# Side-chain edits in a minibinder against a DUF4440 domain-containing protein

The target is a DUF4440 domain-containing protein from a Gammaproteobacteria bacterium.

Target sequence: MKLSHSVFLLSLLFSPPLFAQQDDESQIIENVQQMWNAVSENDLEKYLSYIHPDYSVFGEGDVYLHEGKAKERIDYADYLGRASGVRTFMHQPKVTVRGDTAWLTYHWNDAGYIKGERFTSRGKSTRLFVKEDGKWLCIHSHFTAIP

Starting binder sequence: DEDFKERREELLEVVERYEELVEELLESPELPPEFADLSEEQLRSIRKLLREYKAYLEEIEKEPDPEEKEEELEFIAEAFDFWIARVFGDRFPR

A model of the two together, with the target as the first chain:
């Protein structure tokens, strides 16, 4: 009884790395990869599952800030209806975590088809995240194109 | 066809040589002075990207549409030049 109590408490403090935890940095990068996978899979709901209700974005071609998850749903549904064969590469990702908030900076380069026409583009982004109920959600993004 | 396969193979060989260089740099106890502007974190990211480009070059070999194969090869060649080759510049002899 007493020994099992001590072992149990110590086990809770040092959960096995295989099943219990992925560090916040790795989880945030993985979340972005899954958001991109959801686009390739044409799975809007999977993409939106990573988006905070208070999401906002400065898109690379947008004049004004776009606000709200409802707006993002509309914009991304429109994009998915026009895009096909999209492949995106991330490089130089860097995550900074401060408690339950974090930001990710990275460069991106993608290619695909919009209404059957070939496109390529590249740029850099900052994404902001908040952790709620153990899950990192993207709450803001800023995209800057690099010609 | 023959021209696509040759160009793809040439790019794959260059990607592999860069991967070897980056691996050597990551194994060095101290970076040579000409590479001192690169952090270990940046080098690990470059290594990961090189491995992704290598996998991509293998994947496009299987694409049956010759026009799409050409477009994919042009994309990855430009991406490699912009994001990788320019980082090393003249510091990577041919």
């Amino acid at each position: 009884m007493k020994l099992s109590h001590s072992v149990f408490l110590l086990s809770l403090l040092f959960s096995p790395p295989l099943f219990a935890q992925q560090d916040d940095e790795s989880q945030i990068i993985e979340n972005v990869q899954q958001m991109w996978n959801a686009v390739s899979e044409n799975d809007l709901e999977k993409y939106l599952s990573y988006i905070h209700p208070d999401y906002s974005v400065f898109g690379e071609g947008d004049v004004y800030l776009h606000e709200g998850k409802a707006k993002e749903r509309i914009d991304y549904a429109d994009y998915l209806g026009r895009a096909s064969g999209v492949r995106t590469f991330m490089h130089q990702p860097k995550v900074t975590v401060r408690g339950d908030t974090a930001w990710l900076t990275y460069h991106w380069n993608d290619a695909g088809y919009i209404k059957g026409e070939r496109f390529t583009s590249r740029g850099k982004s900052t994404r902001l995240f908040v952790k709620e109920d153990g899950k990192w959600l993207c709450i803001h993004s800023h995209f800057t194109a690099i010609p | 066809d023959e021209d696509f396969k040759e160009r793809r193979e040439e790019l794959l060989e260059v990607v592999e040589r860069y991967e070897e260089l980056v691996e050597e740099l990551l194994e060095s106890p101290e970076l040579p002075p000409e590479f001192a502007d690169l952090s270990e974190e940046q080098l690990r990211s470059i290594r990961k990207l090189l491995r992704e480009y290598k996998a991509y070059l293998e994947e496009i070999e299987k694409e049956p549409d010759p026009e799409e194969k050409e477009e994919e090869l042009e994309f990855i060649a430009e991406a490699f030049d912009f994001w990788i080759a320019r980082v090393f510049g003249d510091r990577f002899p041919r």

All structures and binding outcomes here are computed predictions, not measurements.

## 1. Binder positions 45 and 49

Changing Ser45 to Glu and Leu49 to Asn, both in helix 2, makes predicted binding much weaker than for the starting design. Glu45 loses serine's hydrogen bond to the backbone of target Gln92. Asn49 bonds there instead but gives up leucine's contact with target Phe89, and the binder shifts. The new polar contact may be poor compensation for lost hydrophobic packing.

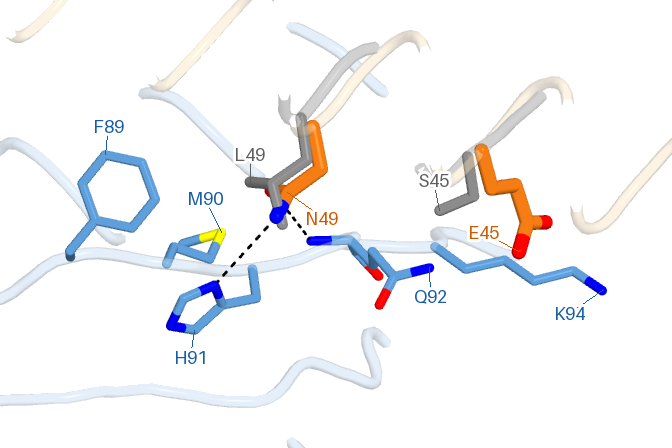
Ser45 to Glu and Leu49 to Asn near target Phe89, His91 and Gln92, with the old binder laid onto the new pose (old side chains gray, new orange, target blue). Throughout, dashed lines are the polar contacts of just the one model drawn; a bond that most other predictions lack is treated as absent in the text.

## 2. Binder positions 34 and 56

With Glu34 to Asp and Tyr56 to Phe, predicted binding is stronger, and this mutant becomes the running best. Loop residue 34 has no lasting target contact in either form. Phe56, in helix 2, lies against target Arg87 and Phe89 as tyrosine did, so the hydroxyl appears dispensable. The contacts do not explain the gain.

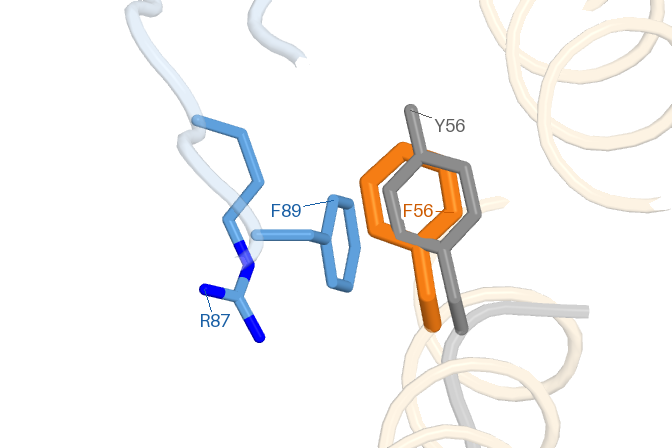
Tyr56 to Phe beside target Arg87 and Phe89.

## 3. Binder positions 53 and 68

Tyr53 to Arg and Glu68 to Asp give a mutant that is far less likely to bind, by the model, which cannot place it reliably. In the running best, Tyr53 rests on target Phe89, while Glu68 in helix 3 only grazes target Tyr113. Putting a charge into an aromatic contact is the likelier cause.

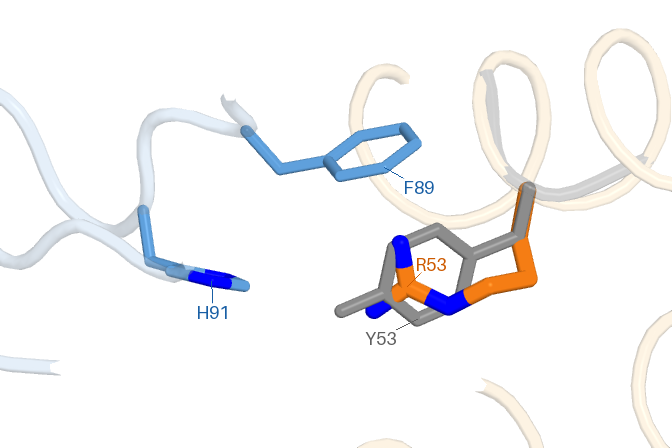
Tyr53 to Arg near target Phe89 and His91, with the mutant laid onto the earlier pose.

## 4. Binder positions 45 and 75

Editing Ser45 to Asp and Phe75 to Val greatly weakens predicted binding, and no dependable bound arrangement emerges. Phe75, in helix 3, ordinarily spans target Phe89, Asn109, Asp110, Ala111 and Thr120. Valine is probably too small to cover these strand residues, although Asp45 may also disrupt the hydrogen bond to target Gln92.

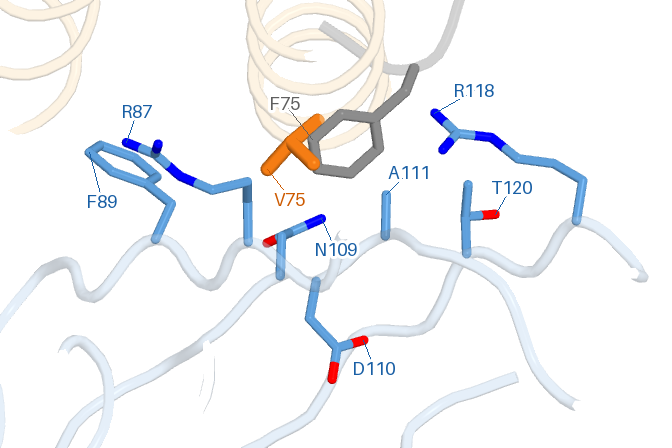
Phe75 to Val among target Phe89, Asn109, Ala111 and Thr120.

## 5. Binder positions 71 and 72

Glu71 to Asp and Glu72 to Asp make the design more likely to bind, by the model, and both helix 3 edits are carried forward. Asp71 retains the hydrogen bonds and packing with target Tyr113 and Arg118, and Asp72 retains the salt bridge to that arginine. Shorter acids may make the same contacts with less flexibility to give up, but the contacts themselves show no reason for the gain.

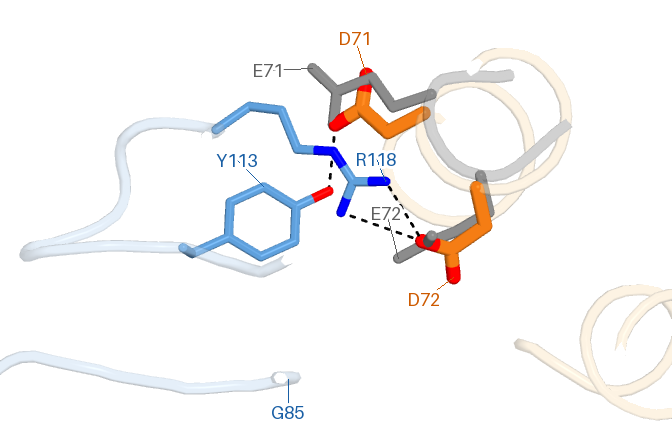
Glu71 to Asp and Glu72 to Asp beside target Tyr113 and Arg118.

## 6. Binder positions 45 and 82

After Ser45 to Ala and Phe82 to Asn, predicted binding is weaker. Ala45 lets go of target Gln92. In helix 3, the small, polar Asn82 does not reproduce the ring's packing against target Arg122 and Ile146. That arginine also loses its salt bridge with binder Glu78 and now lies near binder Arg86, which may repel it.

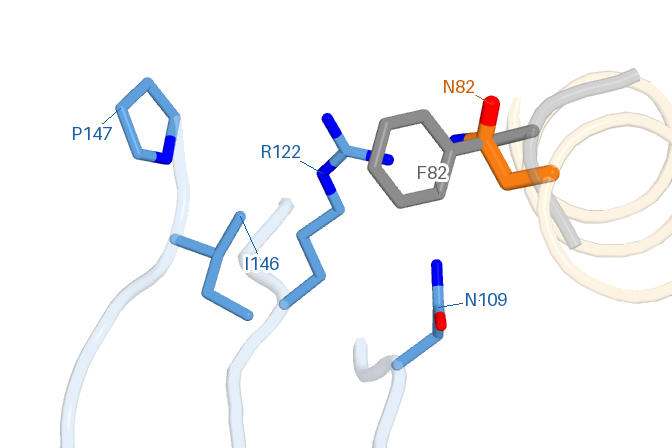
Phe82 to Asn near target Asn109, Arg122 and Ile146.

## 7. Binder positions 59 and 72

The mutant carrying Glu59 to Lys and Asp72 to Glu is less likely to bind, by the model. Lys59, in helix 2, replaces a salt bridge to target Arg87 with a pairing of positive charges. Glu72 still pairs with target Arg118, while binder Glu78 loses its bridge to target Arg122. Charge reversal is a plausible cause, though the longer acid at 72 could contribute.

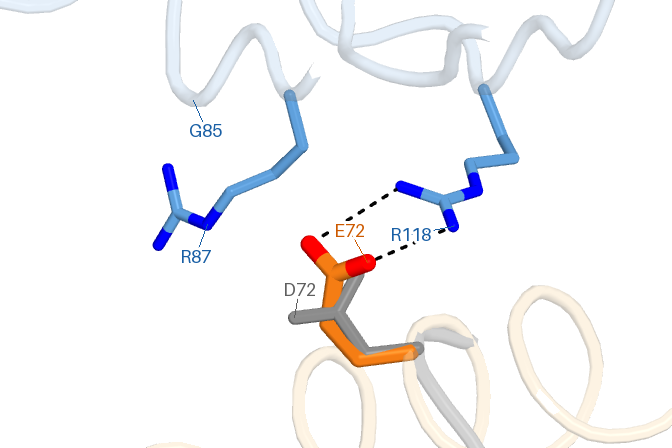
Asp72 to Glu with target Arg87 and Arg118.

## 8. Binder positions 59 and 68

Glu59 to Gly together with Glu68 to Phe leaves predicted binding far weaker. Glycine removes the salt bridge to target Arg87 and may loosen helix 2, while residue 68 moves from target Tyr113 to Arg118. The binder repositions, forming new hydrogen bonds but losing those from its Ser45 and Asp71 to target Gln92 and Tyr113.

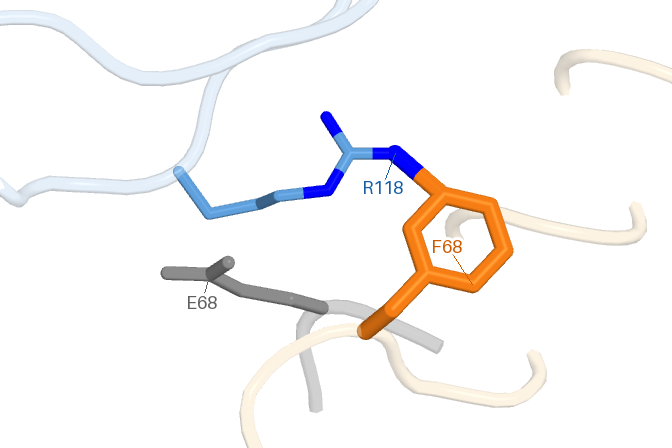
Glu68 to Phe beside target Arg118, with the old binder laid onto the new pose.

## 9. Binder positions 29 and 53

With Pro29 to Asp and Tyr53 to Met, the model finds binding much less likely. Met53 does not maintain tyrosine's contact with target Phe89, suggesting that a flexible chain substitutes poorly for the ring. Binder Glu68 and Glu78 also lose contacts. Residue 29 has no regular target partner, but removing proline could alter its loop.

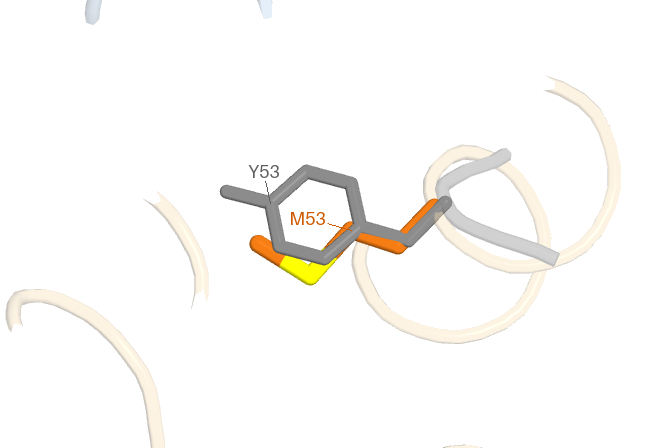
Tyr53 to Met, with the old binder laid onto the new pose.

## 10. Binder positions 42 and 49

Pairing Gln42 to Phe with Leu49 to Pro sharply weakens predicted binding. Phe42 settles against target Gln92, but Pro49 loses leucine's contacts with target Phe89 and His91, and binder Ser45 disengages. Proline lacks a backbone amide hydrogen and probably distorts helix 2, which could mask any effect of Phe42.

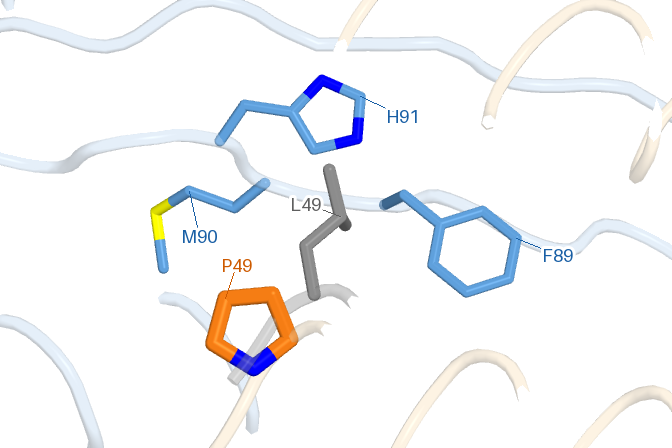
Leu49 to Pro near target Phe89, Met90 and His91.

## 11. Binder positions 42 and 82

Gln42 to Lys and Phe82 to Met make the design far less likely to bind, by the model. Lys42 loses glutamine's faint contact with target Gln92, and Met82 only brushes target Arg122 and no longer packs against Ile146. Binder Ser45 and Asp71 each lose a hydrogen bond. As with Asn82, the missing flat ring may matter, though neither edit is tested alone.

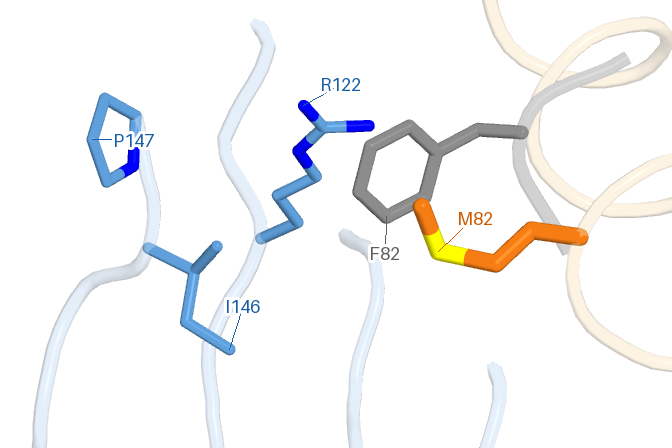
Phe82 to Met near target Arg122, Ile146 and Pro147.

## 12. Binder positions 52 and 75

For Glu52 to Leu and Phe75 to Leu, predicted binding is much weaker, and the mutant's placement is uncertain. Both original residues touch target Phe89. Leucine keeps position 75 hydrophobic but, like valine, may lack the breadth to cover the neighboring strands. The effect of Leu52 cannot be separated out.

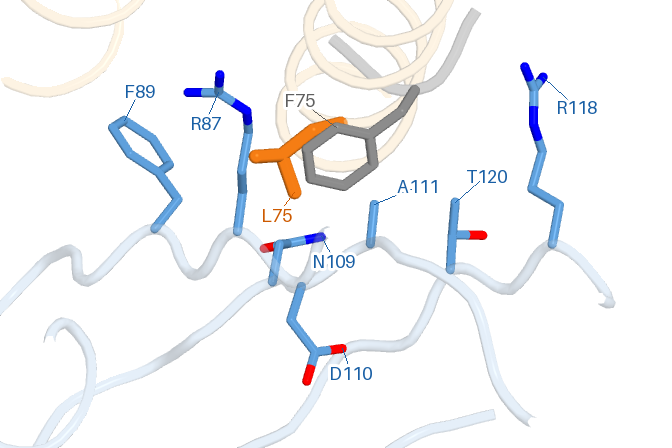
Phe75 to Leu among target Phe89, Asn109, Ala111 and Thr120.

## 13. Binder positions 41 and 45

Glu41 to Gln and Ser45 to Ala leave predicted binding essentially unchanged, and neither is kept. Residue 41 skims target Pro93 and Lys94 in both forms. Ala45 still touches target Gln92 without the hydrogen bond. That bond therefore seems dispensable, which points toward Asn82 as the main liability in mutant 6.

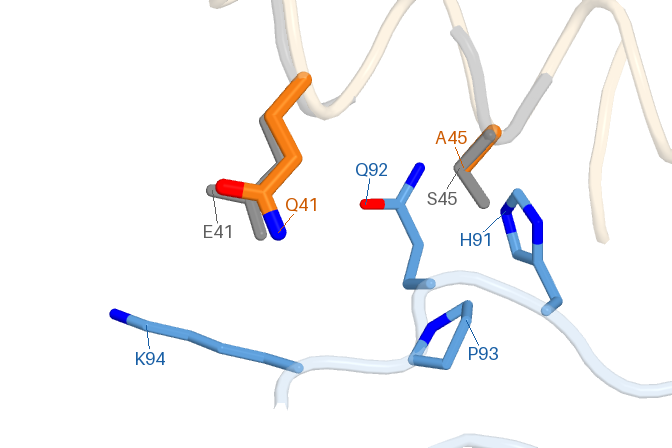
Glu41 to Gln and Ser45 to Ala along target Gln92, Pro93 and Lys94.

## 14. Binder positions 56 and 68

Changing Phe56 to Trp and Glu68 to Val lowers the modelled likelihood of binding. Trp56 keeps the contacts with target Arg87 and Phe89, but binder Ile76 comes away from the latter, possibly displaced by the larger ring. Residue 68 trades target Tyr113 for Arg118, as in mutant 8, so either edit could be responsible.

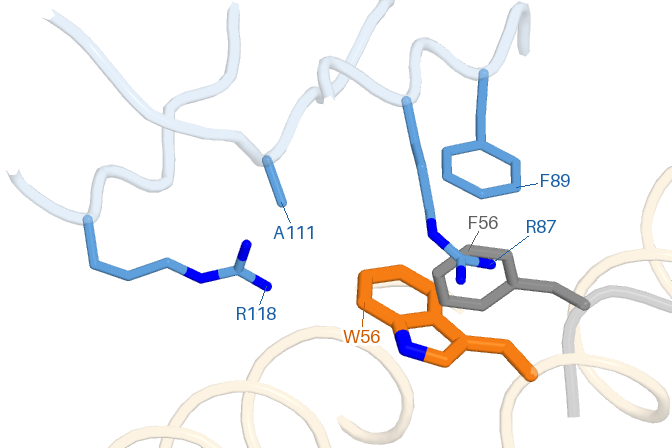
Phe56 to Trp near target Arg87, Phe89 and Arg118.

## 15. Binder positions 52 and 67

Glu52 to Tyr and Glu67 to Phe yield far weaker predicted binding, with no trustworthy model of the complex. In the running best, Glu52 lies against target Phe89 and Glu67 scarcely reaches target Tyr113. A ring at 52 might crowd its neighbors, but there are no reliable new contacts to confirm this.

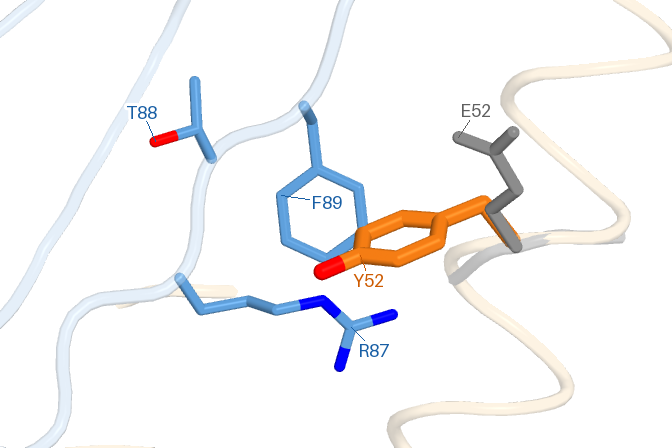
Glu52 to Tyr near target Arg87, Thr88 and Phe89, with the mutant laid onto the earlier pose.

## 16. Binder positions 42 and 46

With Gln42 to Phe and Ile46 to Thr, predicted binding is stronger, and both helix 2 edits enter the running best. Where glutamine only grazed target Gln92, Phe42 packs against both it and target His91. Residue 46 stays at the margin of the interface. The ring's added surface plausibly helps, now with Leu49 intact, unlike in mutant 10.

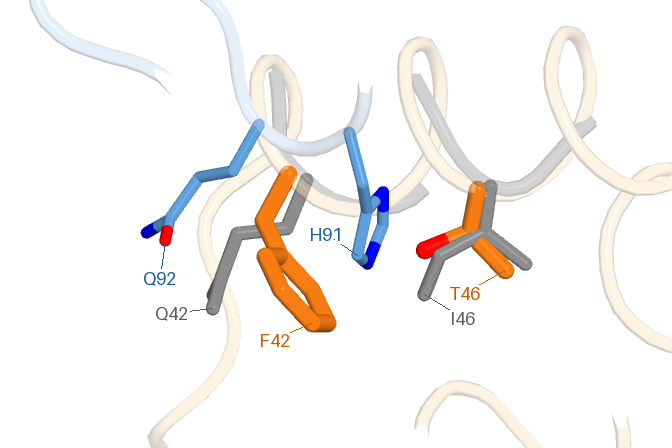
Gln42 to Phe and Ile46 to Thr beside target His91 and Gln92.

## 17. Binder positions 42 and 53

Phe42 to Gln combined with Tyr53 to Met is less likely to bind, by the model. Gln42 touches target Gln92 and forms a backbone hydrogen bond to it, but loses the packing on target His91. Met53 hardly reaches target Phe89, echoing mutant 9. Removing either ring may account for the decline.

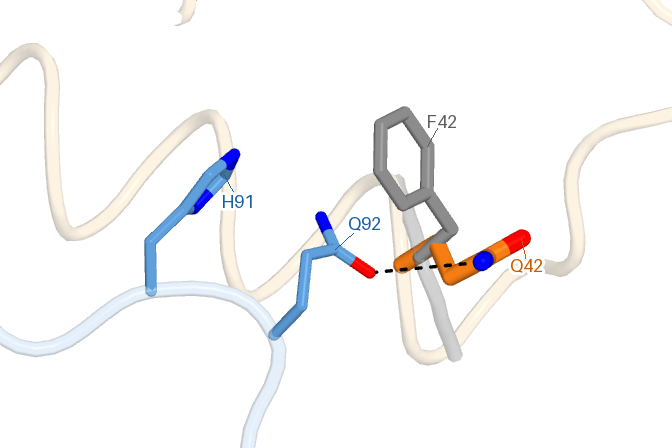
Phe42 to Gln beside target His91 and Gln92.

## The final design and what the predictions favor

The overall best is mutant 16, which is far more likely to bind than the starting design, by the model. It carries Glu34 to Asp, Gln42 to Phe, Ile46 to Thr, Tyr56 to Phe, Glu71 to Asp and Glu72 to Asp. These edits arrive in pairs, so their individual contributions are unresolved.

Final binder sequence: DEDFKERREELLEVVERYEELVEELLESPELPPDFADLSEEFLRSTRKLLREYKAFLEEIEKEPDPEEKEDDLEFIAEAFDFWIARVFGDRFPR

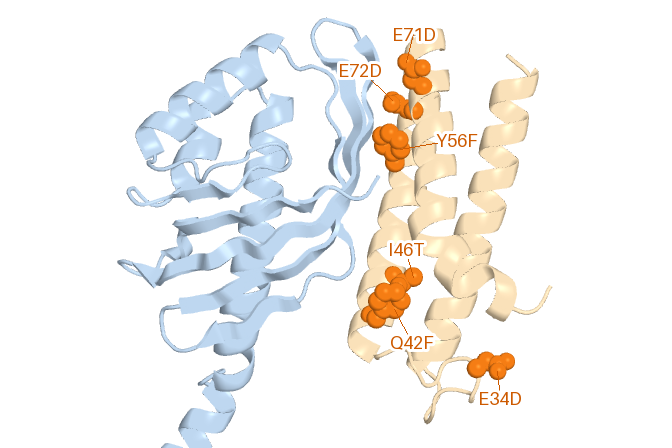
The final complex, with the target pale blue, the binder pale orange and side chains that differ from the start as orange spheres.

The predictions favor two helices that lay aromatic and aliphatic side chains across the target's strands. Binder Leu49, Glu52, Tyr53, Phe56, Phe75 and Ile76 surround target Phe89. Binder Phe42 and Trp83 meet target His91, with the tryptophan also hydrogen bonding to target Asn109, and binder Phe82 covers target Arg122 and Ile146.

Around this core, the predictions favor acids facing arginines: binder Glu59, Asp72 and Glu78 pair with target Arg87, Arg118 and Arg122, respectively. Binder Asp71 hydrogen bonds to target Tyr113, and aspartates at 71 and 72 together are preferred to glutamates. Binder position 45 appears to suit a small residue, either serine or alanine.

Judging from paired edits, the binder changes to avoid are removing the rings at 53, 75 or 82, placing asparagine or proline at 49, losing the acid at 59 and adding one at 45. Tryptophan at 56 and hydrophobic or aromatic replacements at 52 or 68 also accompany weaker predicted binding.